The starting design is a 93-residue minibinder that sets its first and third helices against a glutaredoxin from a Spirochaetota bacterium. All structures and binding outcomes described here come from computation, not measurement.

Target sequence: MEQSTFDINEITYYKSKICPKCIPASRFLKKLKEDYPGVKVNEVEILFHMKVVKEAGIHSIPVIEAAGKRFYKAPTREEFLPLIGIKA

Starting binder sequence: MEQQQDDEEEDIDFLLFIVDQIQEFIRYILSRRNNGDDDDDDDDDDIEFNDEIYEKIEEIAELLEKYKEEIKNGNSEKASSFFKELKDFLKKL

Folding the sequences together gives this model.
């Protein structure tokens, strides 16, 4: 049983291979996973998951979602780490 | 009026969103080609584009314009064909 009072929330990342605006968000998440290997990112390619994306109300990409909060560009670490259960 | 329009309108809006993303991507790629003496600073690490890729992207752009109009007109068979062709293309990338 891990110390799960800081449950690392799953990150859901809606993006596409054909999305230039997604590049900074992808870099942010890549660096985050390198620095915190326990972070779990569930990437959703919108072209292959259209029904789920429509039902989630996604009408733009990128979208980074954690703990029910959505970011439409790469967030700062200060605002993001607490959402995924990583203490400063 | 047709009941298809309710379902197709929602699908059409999402497919047009996808078309817009592809057109933004094409514009981005062609912008880099046309600004070839723009050597100041490649912020992106590793987008390698040769003439063959540019030609393929232009072919996709022409097909996309054709399919966009058919999707806008509610042609569900053309929409499915476009989507399948797009997925097959993306899998090869």
């Amino acid at each position: 049983m891990e110390q799960s009072t800081f449950d690392i929330n799953e990150i859901t990342y809606y993006k596409s291979k054909i999305c230039p605006k997604c590049i900074p968000a992808s870099r942010f998440l890549k660096k985050l996973k390198e620095d915190y290997p326990g972070v779990k990112v569930n990437e959703v390619e919108i072209l292959f998951h259209m029904k789920v994306v429509k039902e989630a109300g996604i009408h733009s990409i990128p979208v980074i979602e954690a703990a029910g909060k959505r970011f439409y560009k790469a967030p700062t670490r200060e605002e993001f780490l607490p959402l995924i259960g990583i203490k400063a | 009026m047709e009941q298809q329009q309710d379902d197709e309108e929602e699908d059409i809006d999402f497919l047009l969103f996808i078309v817009d993303q592809i057109q933004e991507f094409i514009r981005y790629i062609l912008s880099r080609r046309n600004n070839g003496d723009d050597d100041d600073d490649d912020d992106d690490d590793d987008i390698e584009f040769n003439d063959e890729i540019y030609e393929k992207i232009e072919e996709i752009a022409e097909l996309l314009e054709k399919y966009k109009e058919e999707i806008k007109n509610g042609n569900s068979e053309k929409a499915s064909s476009f989507f399948k062709e797009l997925k097959d293309f993306l899998k090869k990338l």

Along the binder's first helix, F14 lies against target M50, V53 and K54, and F17 against target I46, H59, S60 and I61. Binder I18, Q21, I22, F25 and Y28 extend this face across target I46, L47, I61, I18 and P20. From the third helix, F83, L86, K87, L90 and K91 cover target M50, L47 and F48, while loop residue D11 forms a salt bridge with target K54. Mutations always refer to the binder, and each candidate is built on and compared with the working design, the best so far.

The predicted effect of Q5E/F14M/K87R/K91R on binding is favorable. In the first helix, flexible M14 covers the same target residues as the phenylalanine: M50, V53 and K54. Both arginines stay against target F48, R87 adding a hydrogen bond to the backbone of target L47 and R91 a backbone hydrogen bond with target K17. Loop position 5 remains free. The new bonds may help, but no mutation is isolated, and all four enter the working design.

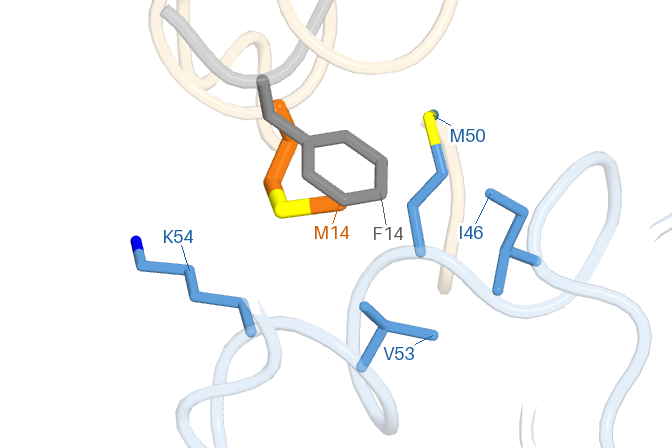
F14M beside target I46, M50, V53 and K54, with the old side chain gray, the new one orange and target residues blue. The close-ups each come from a single predicted structure, whose polar contacts are dashed; only those that persist from model to model count as bonds in the text.

Modelled binding strength for D6S/Q21H seems lower than for the working design. Loop position 6 is unengaged either way. Where Q21 rests on target I61, histidine also reaches target S16, I18 and C19, hydrogen bonding to S16 and the I18 backbone. Binder R87 meanwhile loses its hydrogen bond, so accommodating the ring may carry a cost elsewhere.

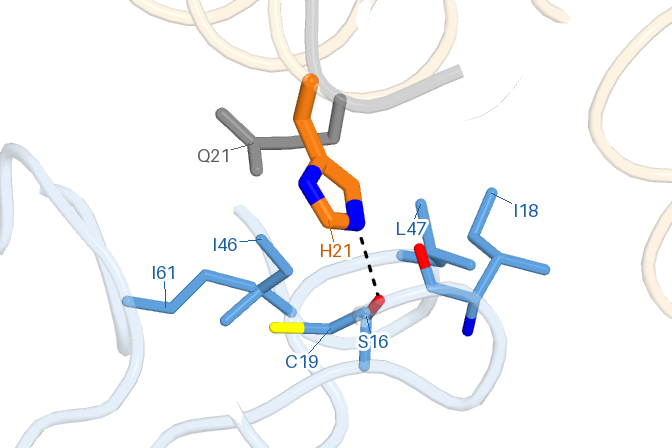
Q21H among target S16, I18, C19 and I61.

For F83L/L90V, predicted binding is much higher. Both third-helix side chains shrink: L83 only grazes target M50, and V90 fits against target K17, L47 and F48. Positions 90 and 91 lose their backbone hydrogen bonds with target K17, but binder L86 gains contact with target I18 and L47, and L93 with target K17. Less bulk may let the helix seat better. The pair joins the working design.

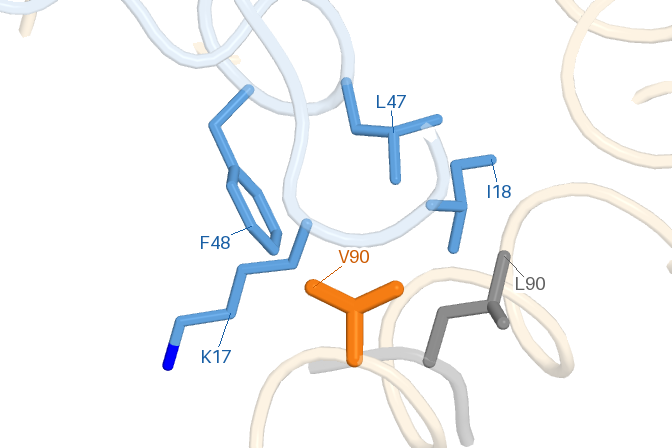
L90V with target K17, I18, L47 and F48.

Y28F/D43V/D44N/L86I is predicted to disfavor binding. F28 keeps the tyrosine's contact with target P20. In the loop, where both aspartates skim target I23 and R27, V43 settles on I23 and N44 disengages. I86 retains target L47 but loses target I18, so branching near the backbone may fit this spot less well, though the other mutations could contribute.

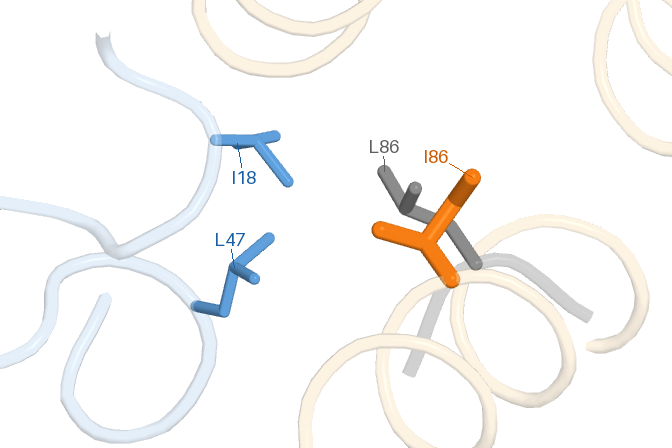
L86I beside target I18 and L47.

The computed effect of I18L/D44A is detrimental. Binder L18 keeps the isoleucine's contacts with target I46 and L47 and adds M50, while A44 only brushes target R27 and binder D45 meets target I23. These contacts do not explain the decline, although side-chain shape may matter at a central position like 18.

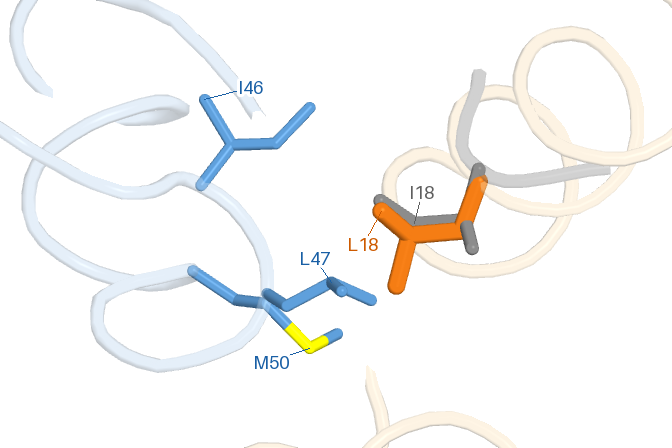
I18L against target I46, L47 and M50.

Predicted binding strength for E9A/Q21N seems level with the working design. Loop position 9 stays clear of the target, while neighboring E8 reaches target M50. N21 touches target I61 as glutamine does, suggesting that a shorter amide can serve here.

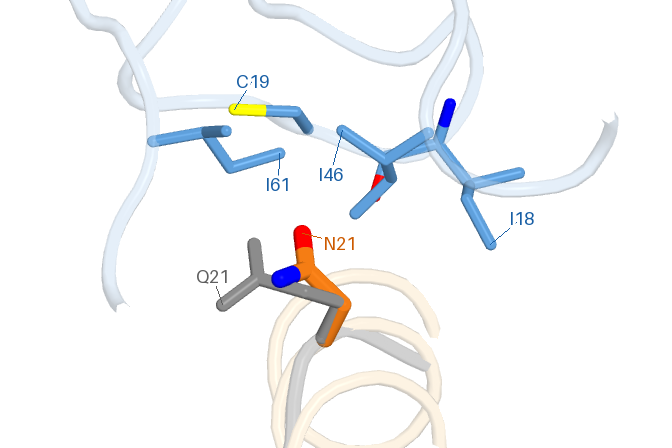
Q21N near target I18, C19, I46 and I61.

For D44A/I47V, modelled binding is steady. A44 gives up the aspartate's faint contact with target I23 and R27, and binder position 47, also in the loop, has no lasting partner before or after. This tolerance of D44A points to I18L as the likelier cause of the decline with I18L/D44A.

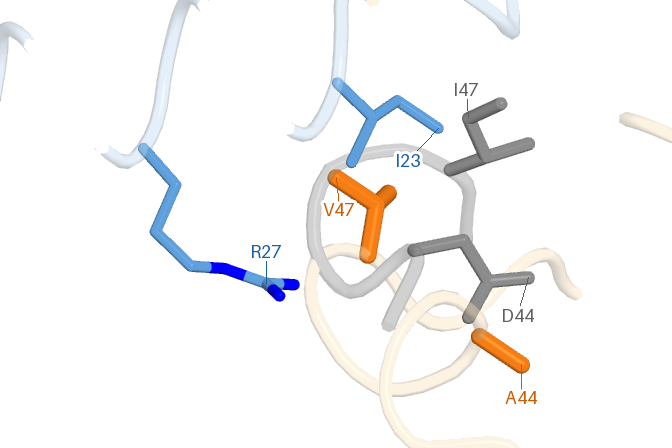
D44A and I47V with target I23 and R27.

Q21N/L83V strongly disfavors binding in the prediction. N21 again meets target I61, but V83 loses the leucine's light touch on target M50. Elsewhere, binder L15 reaches target M50, F89 reaches target I18, and D44 pairs with target R27. Because Q21N is tolerated alongside E9A, L83V is the likelier cause, perhaps because valine is too short or suits the helix poorly.

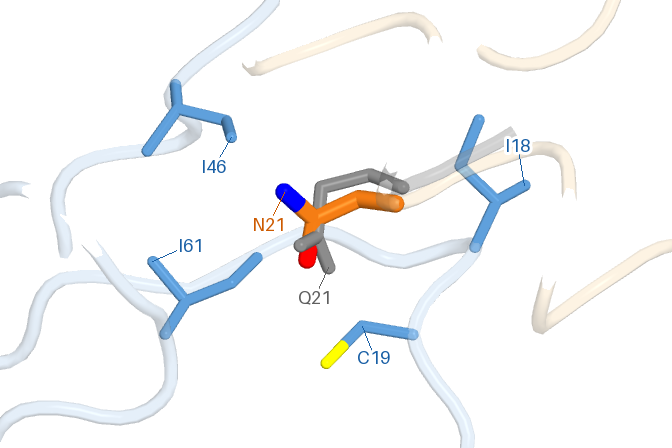
Q21N with target I18, C19, I46 and I61 around it.

The predicted effect of I22K/D44E is severely detrimental. K22 still lies against target I18, and E44 trades faint loop contacts for a salt bridge with target K30. However, binder D11, F17 and Q21 lose contact with target K54, I46 and I61, respectively. A charge on this greasy face probably unsettles the first helix.

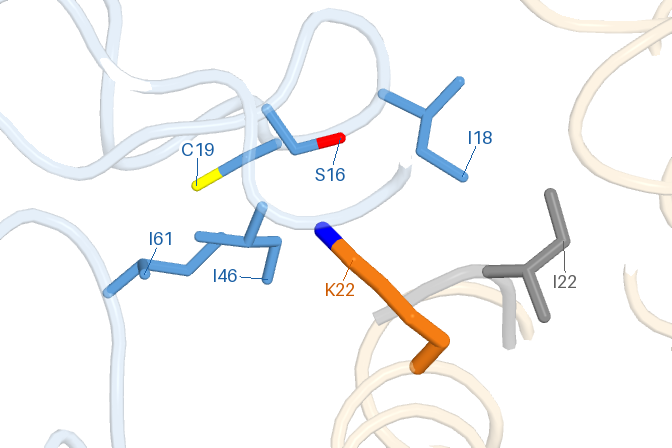
I22K near target S16, I18, C19, I46 and I61.

Expected binding strength for R87M/V90W seems far lower than for the working design. No reliable bound arrangement emerges, so the new contacts are unknown. Methionine cannot make the arginine's side-chain hydrogen bond, and tryptophan is plausibly too large for the space valine fills among target K17, L47 and F48.

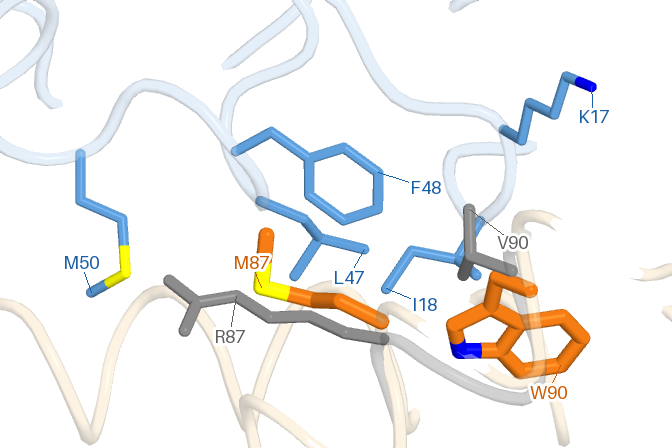
V90W and R87M laid onto the earlier design's pose, beside target K17, L47 and F48.

For E2S/Q4D, computed binding is essentially unchanged. S2 drops a glancing contact with target H49, and position 4 stays free, consistent with the tip of the N-terminal loop contributing little.

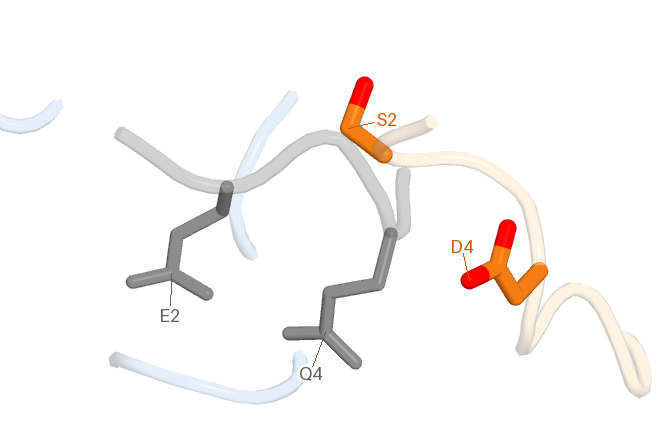
E2S and Q4D, with the old binder laid onto the new pose and no target residue close enough to draw.

Q4E/V90Q is expected to disfavor binding. E4 merely grazes target K51. Q90 keeps target K17 and L47 and forms hydrogen bonds with target S16 and E45, but loses the valine's contact with target F48. The bonds may not repay the cost of taking a polar amide out of water and giving up nonpolar contact.

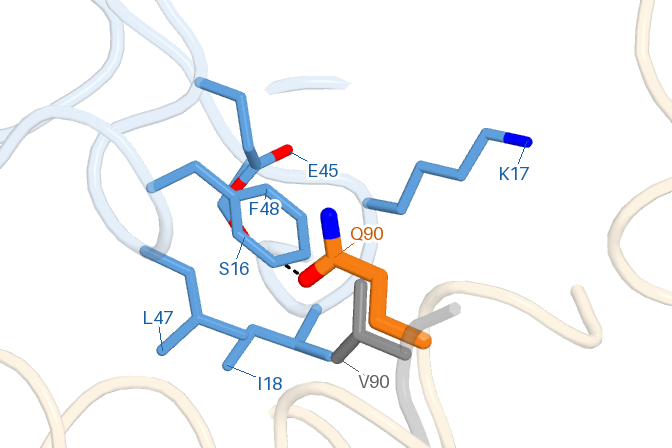
V90Q among target S16, K17, E45, L47 and F48.

The modelled effect of D13A/L15E/E24R/F25Y is strongly detrimental, and the binder cannot be placed with confidence. In the working design, these first-helix residues lie near target K54 (D13) and M50 (L15), form a salt bridge with target K21 (E24), and cover target I18 and P20 (F25). Reversing the charge opposite K21 and adding polarity at nonpolar contacts are plausible but inseparable causes.

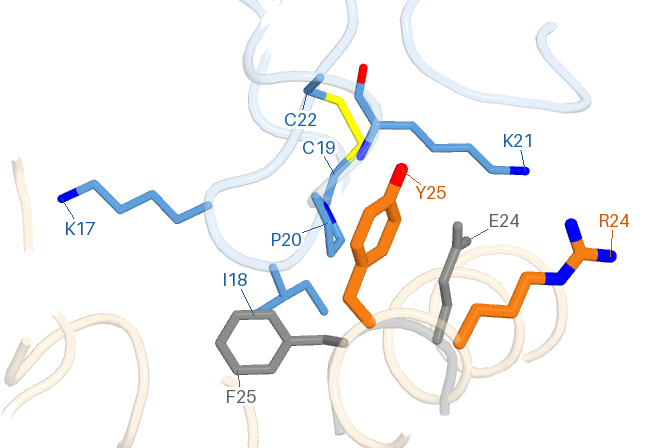
F25Y and E24R laid onto the earlier design's pose, near target I18, P20 and K21.

Predicted binding strength for D46N/R87I seems far below that of the working design. Loop position 46 stays unengaged. I87 touches target L47 and F48 without the arginine's hydrogen bond. Binder V90 gains target I18 and R91 regains its backbone bond with target K17, but L86 loses target I18 and L47, and F17 loses target I61. A branched side chain at 87 may shift the third helix.

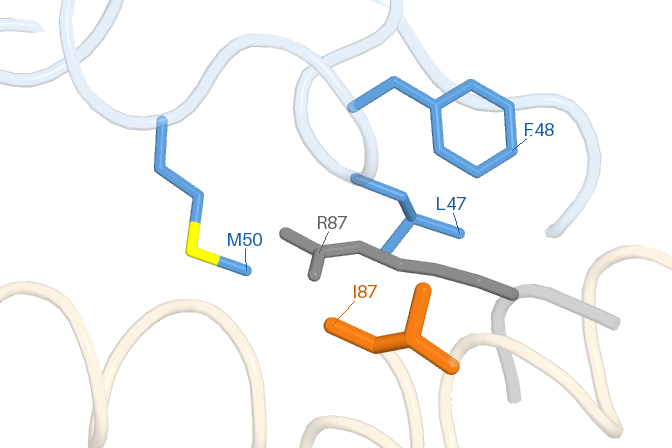
R87I beside target L47, F48 and M50.

For L15V/R87M, predicted binding holds steady. V15 loses a marginal contact with target M50, and M87 stays on target F48 without bonding to the L47 backbone. That hydrogen bond therefore appears dispensable, and tryptophan becomes the likelier cause of the R87M/V90W result.

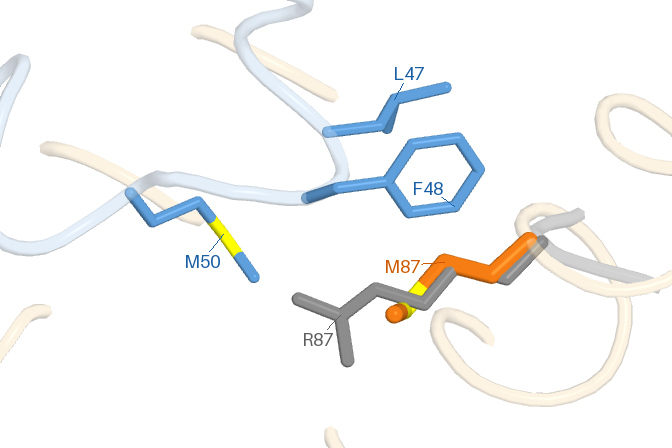
R87M near target L47, F48 and M50.

Q4E/D46L has a neutral influence on computed binding. E4 is free of the target, like the glutamine, and L46 gives a previously idle loop position a nonpolar contact with target I23, to no evident benefit. The tolerance of Q4E here suggests that V90Q drives the decline with Q4E/V90Q.

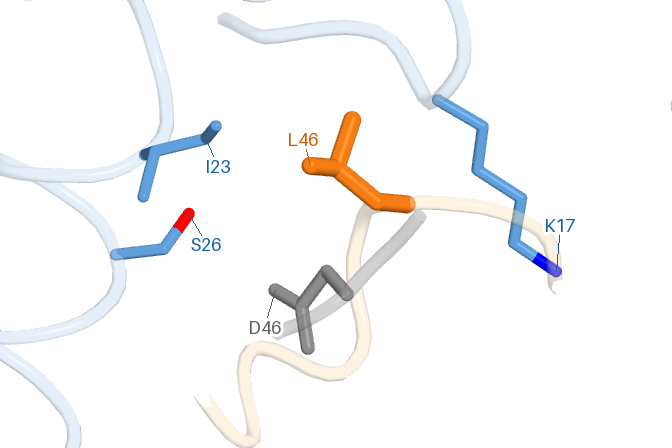
D46L with target K17, I23 and S26.

The effect of E10F/L83M on predicted binding is favorable. In place of an unengaged loop glutamate, F10 lays its ring against target M50. M83 lightly touches both target L47 and M50, where leucine grazes only M50. Fuller nonpolar cover around M50 may explain the gain, though the contributions cannot be separated. Both mutations enter the working design.

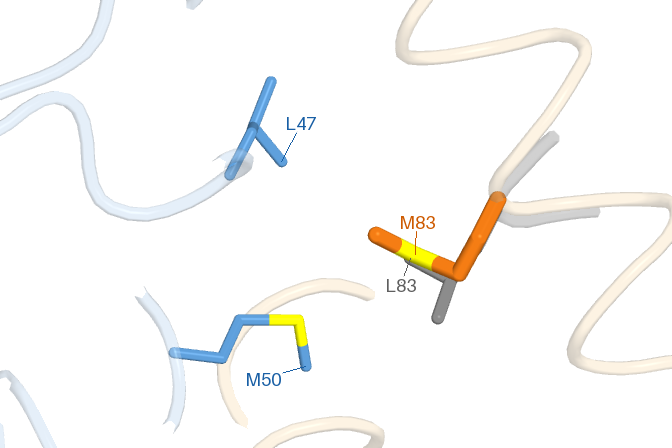
L83M beside target L47 and M50.

Modelled binding strength for D6N/L15F/R87K/R91I seems much lower than for the working design. N6 and F15 lose faint contacts with target K51 and M50, respectively. K87 and I91 remain on target F48, the lysine without the arginine's hydrogen bond, and binder M83 sits closer to target M50. Since R87M is tolerated without that bond, these contacts do not account for so large a drop.

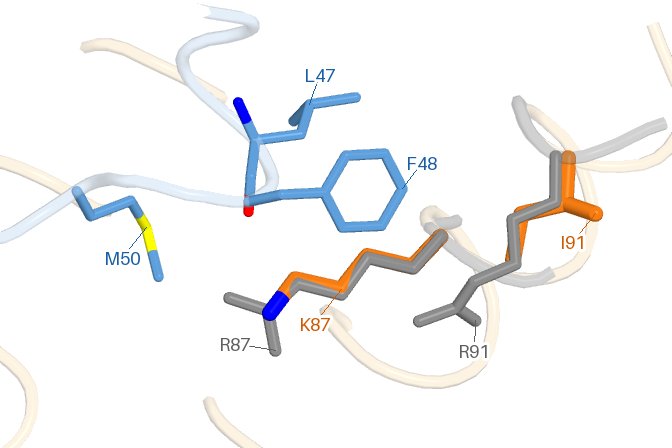
R87K and R91I near target L47, F48 and M50.

The best design overall carries Q5E/E10F/F14M/F83M/K87R/L90V/K91R. It is predicted to bind far better than the starting design, with a confidently modelled interface.

Final binder sequence: MEQQEDDEEFDIDMLLFIVDQIQEFIRYILSRRNNGDDDDDDDDDDIEFNDEIYEKIEEIAELLEKYKEEIKNGNSEKASSFMKELRDFVRKL

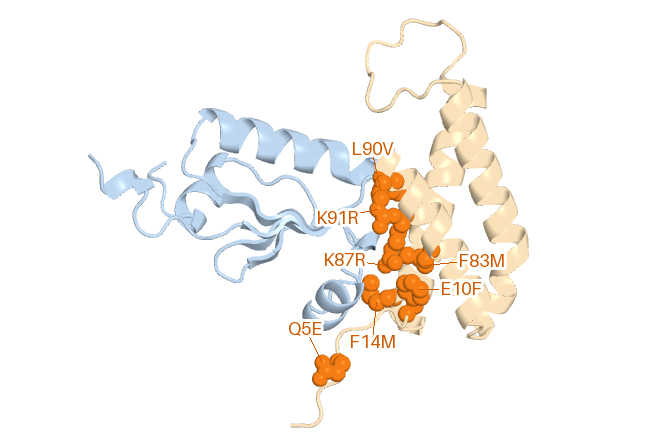
The whole final complex, with the target pale blue, the binder pale orange and side chains that differ from the start as orange spheres.

For this target, the predictions favor close-fitting nonpolar cover of its I46, L47, F48 and M50, continuing across its I61, I18 and P20. On the binder, that means F10 and M14 over target M50, aromatic F17, F25 and Y28, isoleucines at 18 and 22, and an amide at 21. Binder D11 and D13 supply salt bridges to target K54 at the edge. In the third helix, the favored combination is methionine or leucine at 83, leucine at 86, compact valine at 90, and long, unbranched side chains against target F48: arginine or methionine at 87 and arginine at 91.

The predictions disfavor candidates with a charge at binder position 22, a bulky or polar residue at 90, histidine at 21, leucine at 18, or branching next to the backbone at 83, 86, 87 or 91. Each of these is tested only alongside other mutations, so the assignments remain inferences. The tip of the N-terminal loop and loop positions 44, 46 and 47 tolerate some changes without predicted gain, and extra hydrogen bonds or salt bridges do not appear to compensate for disturbing the nonpolar fit.